# Mutations in a minibinder against a *Capnocytophaga* lipocalin-like protein

The target is a lipocalin-like domain-containing protein from *Capnocytophaga*.

Target sequence: MKKFLIALAAVITLVACKSKDDNDTPNQLIGGWKLESITDNNQPIPLTECAKNVVIYSATETEEIFFKDDGTGKCVYDKDASIEKRPYRVRGNIVIATNPAIQQDYPAEFAIEGNKITFKVKATTQSGQTNRVLVFRKLSPQELTEIEKLKNLKP

Starting minibinder: MTKEEFKKELYEVFKESGILFFNTKGAEKLVDALFDYDGDVEEIKEKYLDLFKDAFRGPMAPDPEEAVDITFEGIKELMEELQEERKQ

All structures and binding outcomes described here are computational predictions, not measurements.

## F21Y and P62T

The variant carrying F21Y and P62T ranks level with the start, which remains the working design. Binder loop residue 21 still lies against target Y106 and adds a backbone hydrogen bond to it. In another loop, T62 hydrogen-bonds to the backbone of target T124, which proline only grazed. These extra bonds bring no net predicted benefit.

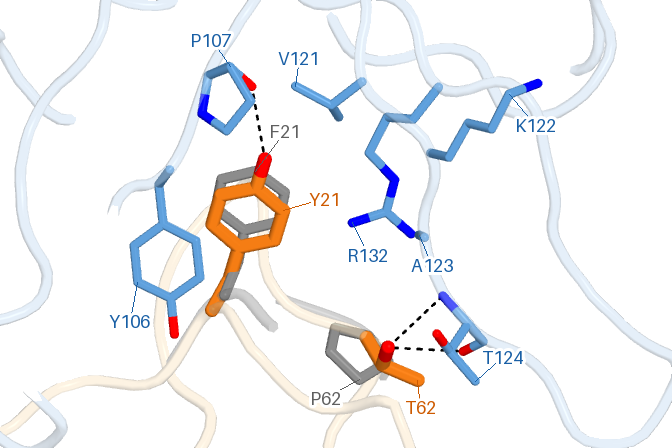
F21Y and P62T near target Y106 and T124, with old side chains in gray, new ones in orange and target residues in blue. These views use one predicted model apiece and draw its polar contacts as dashes; only those that persist from model to model count as bonds in the text.

## R57M and M60E

R57M with M60E gives a far poorer predicted binder, which is discarded. In the working design, loop residue R57 forms a salt bridge with target D78, while M60 nestles against target F119, V121 and L134. The variant cannot be placed reliably. Removing the positive charge and bringing a carboxylate to a hydrophobic patch could both contribute.

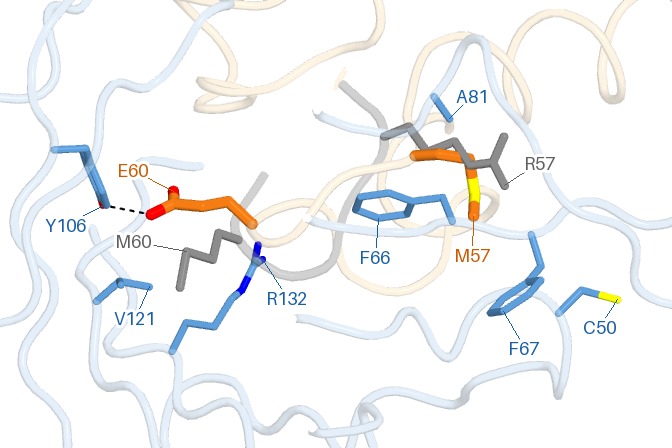
R57M and M60E with target F66, F67, A81 and V121.

## E28N and G58M

The E28N and G58M variant underperforms severely in silico and is dropped. No dependable binding mode emerges. Binder E28, in helix 2, has no persistent target contact, and loop residue G58 only brushes target F66. The loop may need glycine's small size or flexibility, although the two effects are not separated.

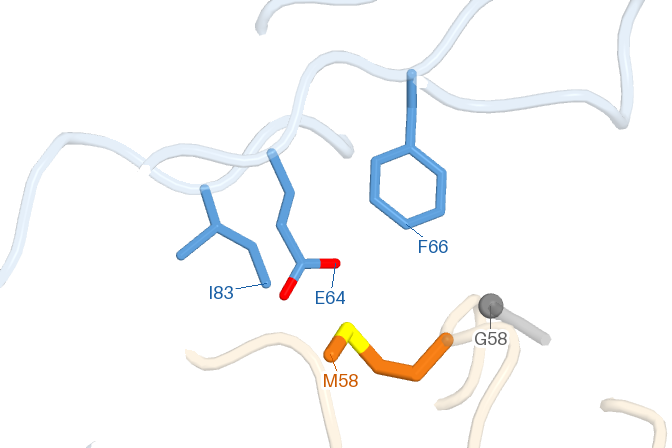
G58M with target E64, F66 and I83.

## A61F and E77S

With A61F and E77S, the variant ranks far better and becomes the working design. Binder position 77, in helix 4, makes no lasting target contact, and loop residue F61 merely skims target R132, so the new side chains do not readily explain the gain.

Neighboring contacts do change. Backbone hydrogen bonding to target R132 passes from binder P59 and A61 to M60, and binder P62 settles against that arginine. M60 also trades target F119 and L134 for A123. A reseated loop is a plausible cause, but neither mutation can be credited alone.

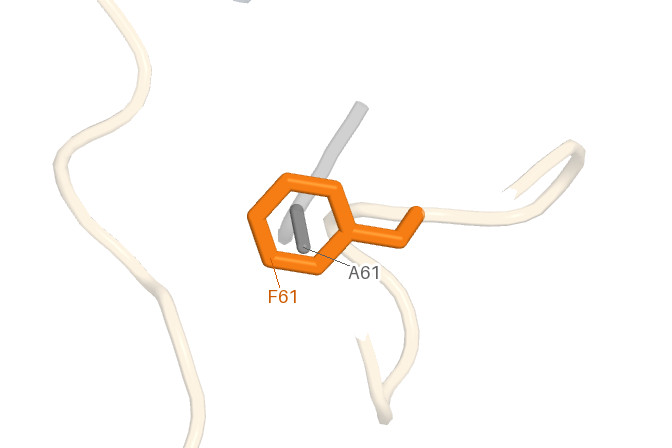
A61F, with no target residue near enough to be drawn.

## L20P and P59E

L20P and P59E together are computed to be strongly unfavorable and are not kept. Binder P59 fits against target L35, I38, N53 and L134, a largely nonpolar pocket. Glutamate hydrogen-bonds to N53 but gives up L35 and I38 and approaches the like-charged target E64. Lost packing and repulsion may outweigh the new backbone hydrogen bond from binder loop residue P20 to target N99.

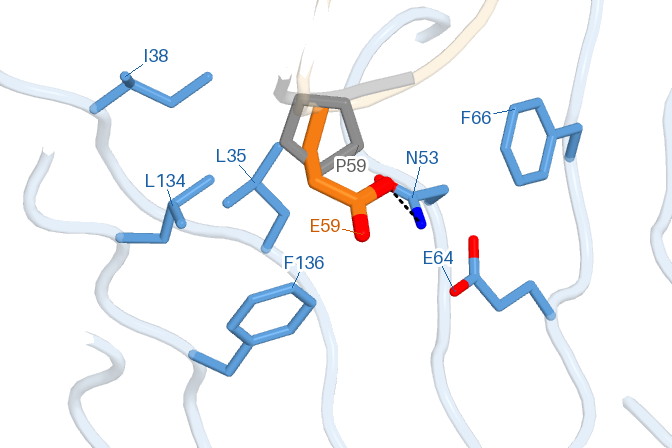
P59E among target L35, I38, N53, E64 and L134.

## K25E and I70K

Combining K25E and I70K yields a variant that ranks far worse and is set aside. Its position on the target is uncertain. Binder loop residue K25 normally hydrogen-bonds to the backbone of target K79 and S82 beside the acidic D80, a setting likely to repel glutamate. I70K adds charge where helix 4 rests on target T124, T125 and Q126, which may also be costly.

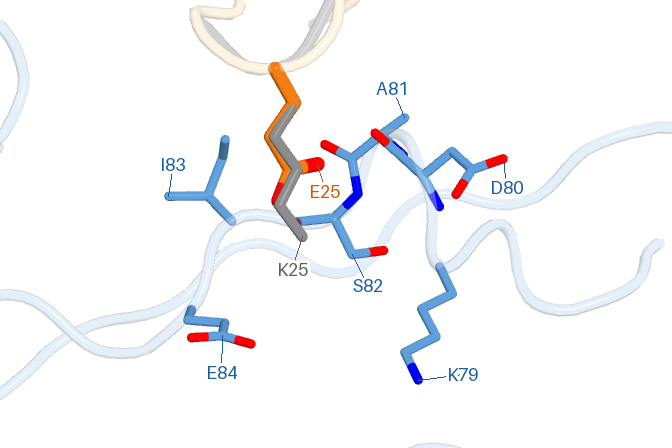
K25E, with the variant overlaid on the earlier design's pose, beside target K79, D80, S82 and E84.

## F21L and G58Q

The modelled interaction gets much weaker with F21L and G58Q, and neither is retained. Both loop positions keep their target neighbors, Y106 and, marginally, F66. However, the binder shifts, breaking hydrogen bonds from its G18 to target T124 and from its K25 to the backbone of target K79 and S82. The damage seems to spread beyond the mutated sites.

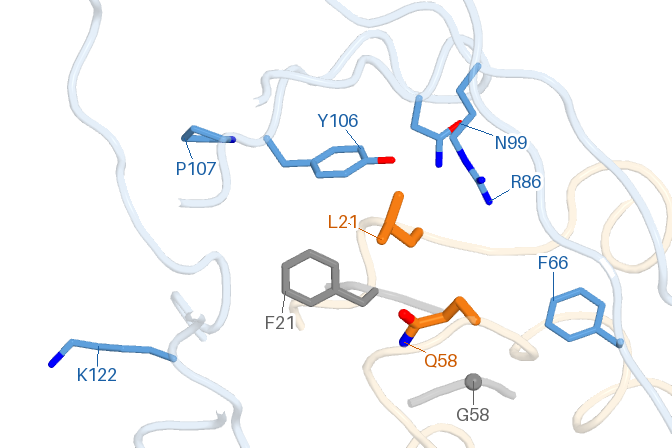
F21L and G58Q with target F66, R86 and Y106.

## T24I and E66F

T24I plus E66F makes a much poorer predicted binder, leaving the working design unchanged. Binder loop residue I24 finds nonpolar contact with target P100 and A101, but phenylalanine in helix 4 cannot reproduce the hydrogen bond from E66 to the backbone of target Q126. The binder also moves, losing hydrogen bonds to target T124 and S82. The added hydrophobic contact apparently fails to compensate.

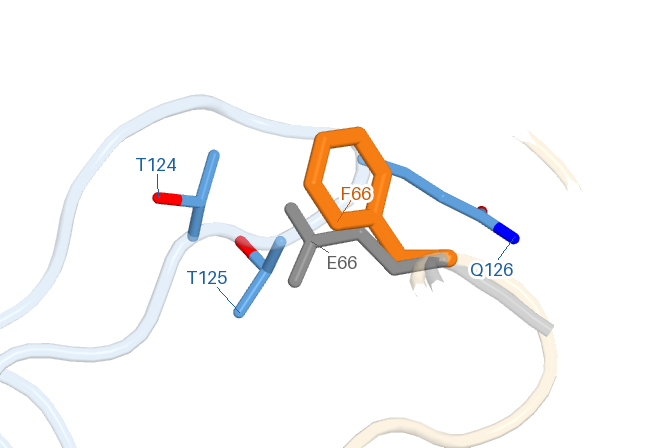
E66F, with the old binder overlaid on the new pose, beside target T124, T125 and Q126.

## F21H and N23S

The F21H and N23S variant outperforms the working design in silico and replaces it. Binder H21 keeps an aromatic ring against target Y106 and adds a hydrogen bond to target E64, which a phenyl ring cannot make. The smaller S23 preserves the bond to the backbone of target A81.

Nearby, binder F22 and G26 gain backbone hydrogen bonds to target R86 and D80, respectively, and K25 moves from target S82 to E84. The pair may improve the fit of the whole loop.

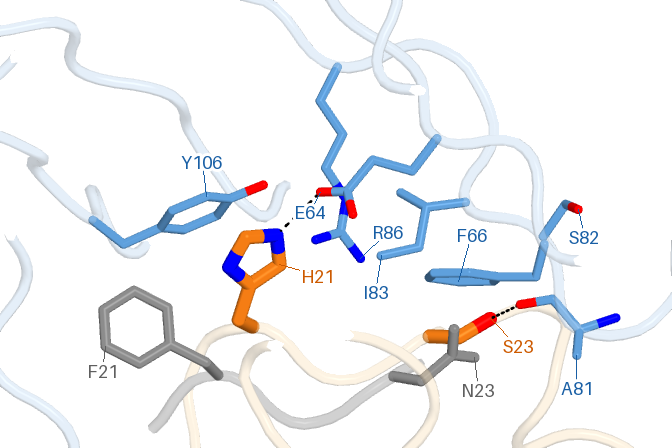
F21H and N23S with target E64, A81, I83 and Y106.

## K15L and L20I

K15L and L20I leave the ranking essentially unchanged and are not adopted. In helix 1, L15 keeps contact with target I102 and adds Q104. Binder loop residue I20 retains target I102 and the backbone bond to N99 while exchanging Q104 for Y106. Both positions appear to tolerate other aliphatic side chains.

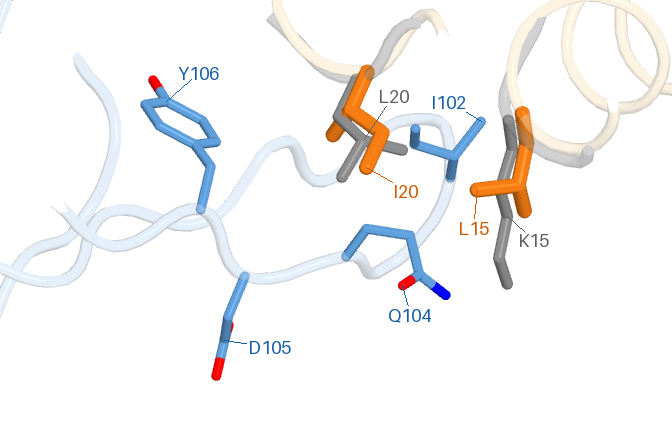
K15L and L20I with target I102, Q104 and Y106.

## I19V and F22L

A variant with I19V and F22L ranks much worse and is rejected. Binder loop position 19 has only glancing contacts in either form. L22 still reaches target I102, but its backbone hydrogen bond switches from target R86 to N99, and binder S23 and K25 lose their bonds to target A81 and K79. Even these conservative mutations seem to unsettle the loop.

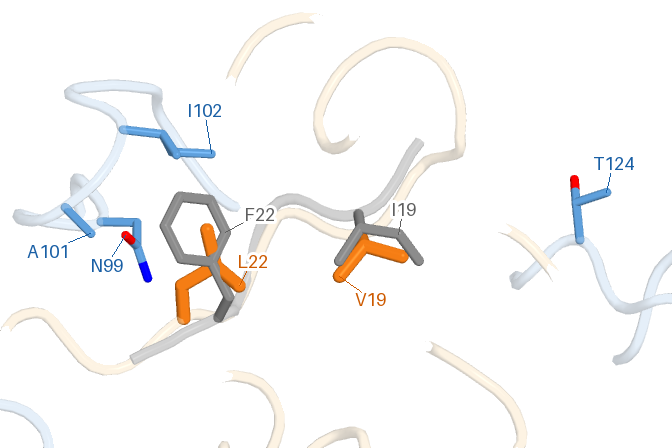
I19V and F22L with target N99, A101, I102 and T124.

## F22A and E66D

F22A with E66D is computed to be highly unfavorable, so the working design stands. Alanine lacks the ring that lies against target I102, and the loop again loses hydrogen bonds to target R86, A81 and K79. In helix 4, the shorter D66 scarcely reaches target T125 and Q126. Either change could contribute.

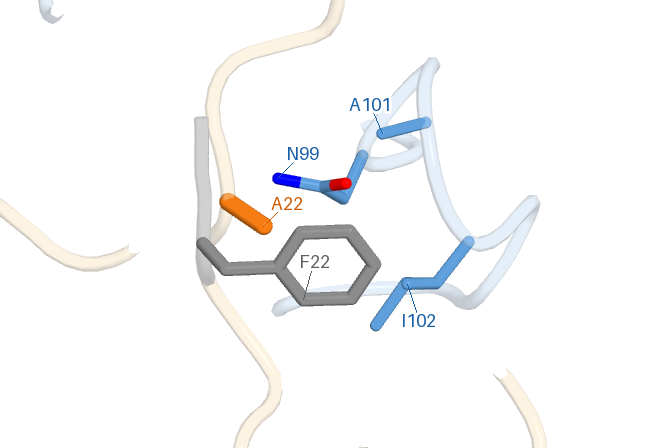
F22A with target N99, A101 and I102.

## H21V and F22K

Introducing H21V and F22K produces a far poorer predicted binder that is not carried forward. The variant has no reliable placement, so its contacts are unknown. Valine cannot supply histidine's hydrogen bond to target E64, and lysine is probably a poor substitute for the phenyl ring beside target I102.

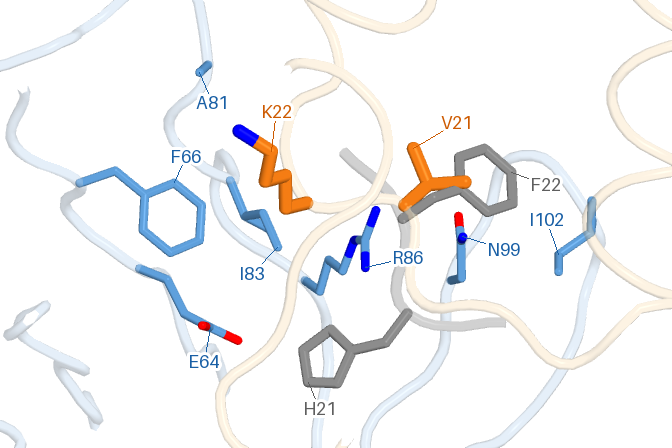
H21V and F22K, with the variant overlaid on the earlier design's pose, near target E64, R86 and I102.

## S23N and P59A

With S23N and P59A, the modelled interaction weakens sharply, and both are discarded. Binder A59 makes no sustained contact with the pocket formed by target L35, I38, N53 and L134. Binder N23 touches target A81 and I83 without serine's hydrogen bond. Because earlier working designs accommodate N23, the vacated pocket is the likelier cause, though it is not tested alone.

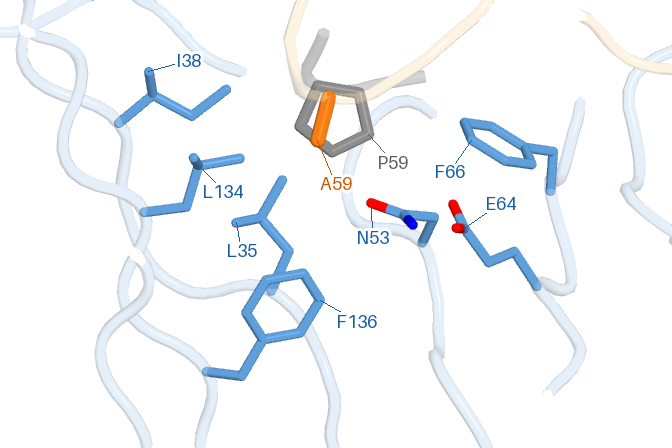
P59A among target L35, I38, N53 and L134.

## R57E and P59R

The R57E and P59R variant underperforms in silico and is not kept. Binder E57 still contacts target F66 and A81 but loses the salt bridge to D78. Binder R59 leaves target L35 and I38, instead pairing with E64 and lying along L134 and F136. This charge pairing may explain why the setback is milder than in the variants containing P59E or P59A.

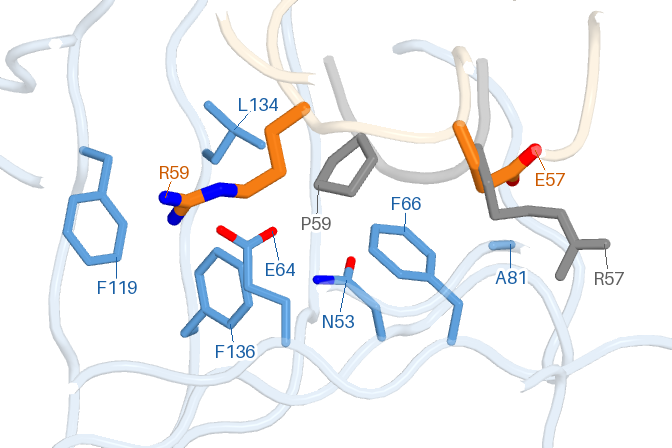
R57E and P59R with target E64, F66, A81, L134 and F136.

## H21M and F22Y

H21M and F22Y together rank far worse than the working design, which is retained. Binder M21 stays against target Y106 but lacks the hydrogen bond to E64. Binder Y22 keeps the backbone bond to target R86, yet both it and L20 lose contact with target I102. An aromatic ring at position 22 thus appears insufficient to hold this loop in place.

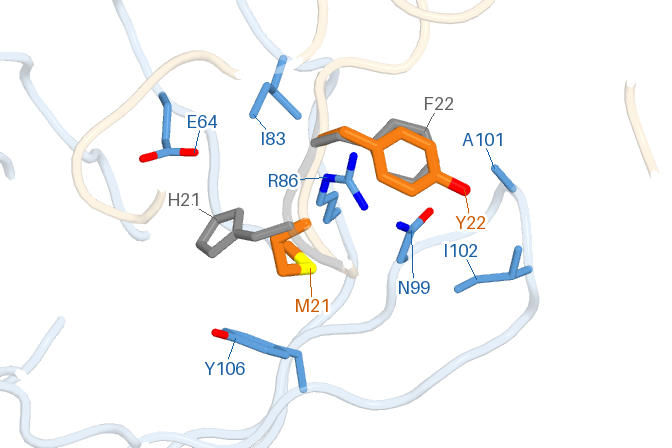
H21M and F22Y with target E64, R86, I102 and Y106.

## G18Y and E66D

G18Y with E66D is computed to be roughly neutral, and the working design stays. Binder loop residue 18 loses its backbone hydrogen bond to target T124 without evident net cost. D66 here preserves glutamate's contacts with target T125 and Q126, including the hydrogen bond. This tolerance suggests that F22A is the main liability in the earlier pairing with E66D.

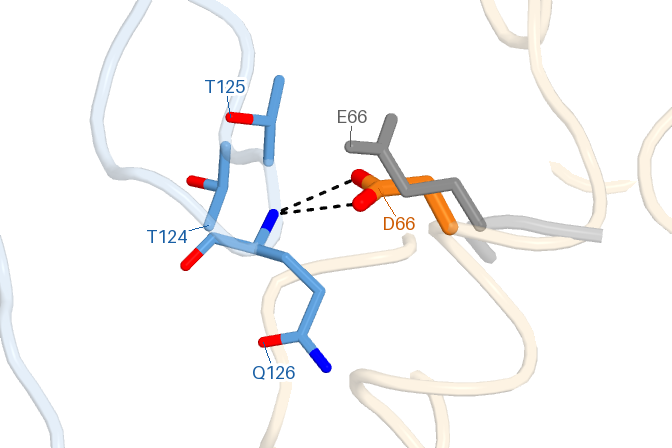
E66D with target T124, T125 and Q126.

## The final design: F21H, N23S, A61F and E77S

The best design carries F21H, N23S, A61F and E77S. It ranks far better than the start, and its interface is predicted with confidence.

Final sequence: MTKEEFKKELYEVFKESGILHFSTKGAEKLVDALFDYDGDVEEIKEKYLDLFKDAFRGPMFPDPEEAVDITFEGIKSLMEELQEERKQ

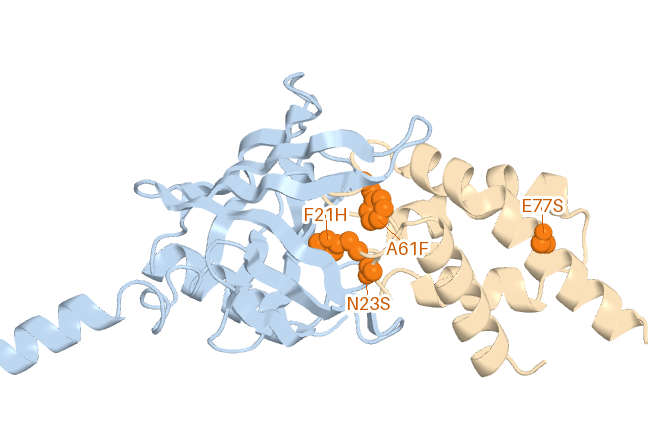
The final complex, with the target in pale blue, the binder in pale orange and the side chains changed by F21H, N23S, A61F and E77S as orange spheres.

## What the target wants from a binder

The predictions favor an interface carried by two binder loops and supported by helix 4. Because mutations come in pairs, preferences at single positions are inferences.

In the first loop, they favor histidine at 21 to reach target Y106 and E64, phenylalanine at 22 against target I102, a small hydrogen-bonding residue at 23 beside target A81, and lysine at 25 near target D80 and E84.

In the second loop, they favor arginine at 57 opposite target D78, glycine at 58, proline at 59 against target L35, I38 and L134, and a hydrophobic methionine at 60 on target V121 and A123. Binder F61 and S77 are favored together, perhaps indirectly. On helix 4, an acidic residue at 66 and isoleucine at 70 suit the target loop from T124 to Q126.

The predictions disfavor variants that put acidic residues at binder positions 25, 57, 59 or 60, enlarge G58, or replace F22 or P59. New local contacts are not expected to help if they come at the cost of how the two loops sit on the target.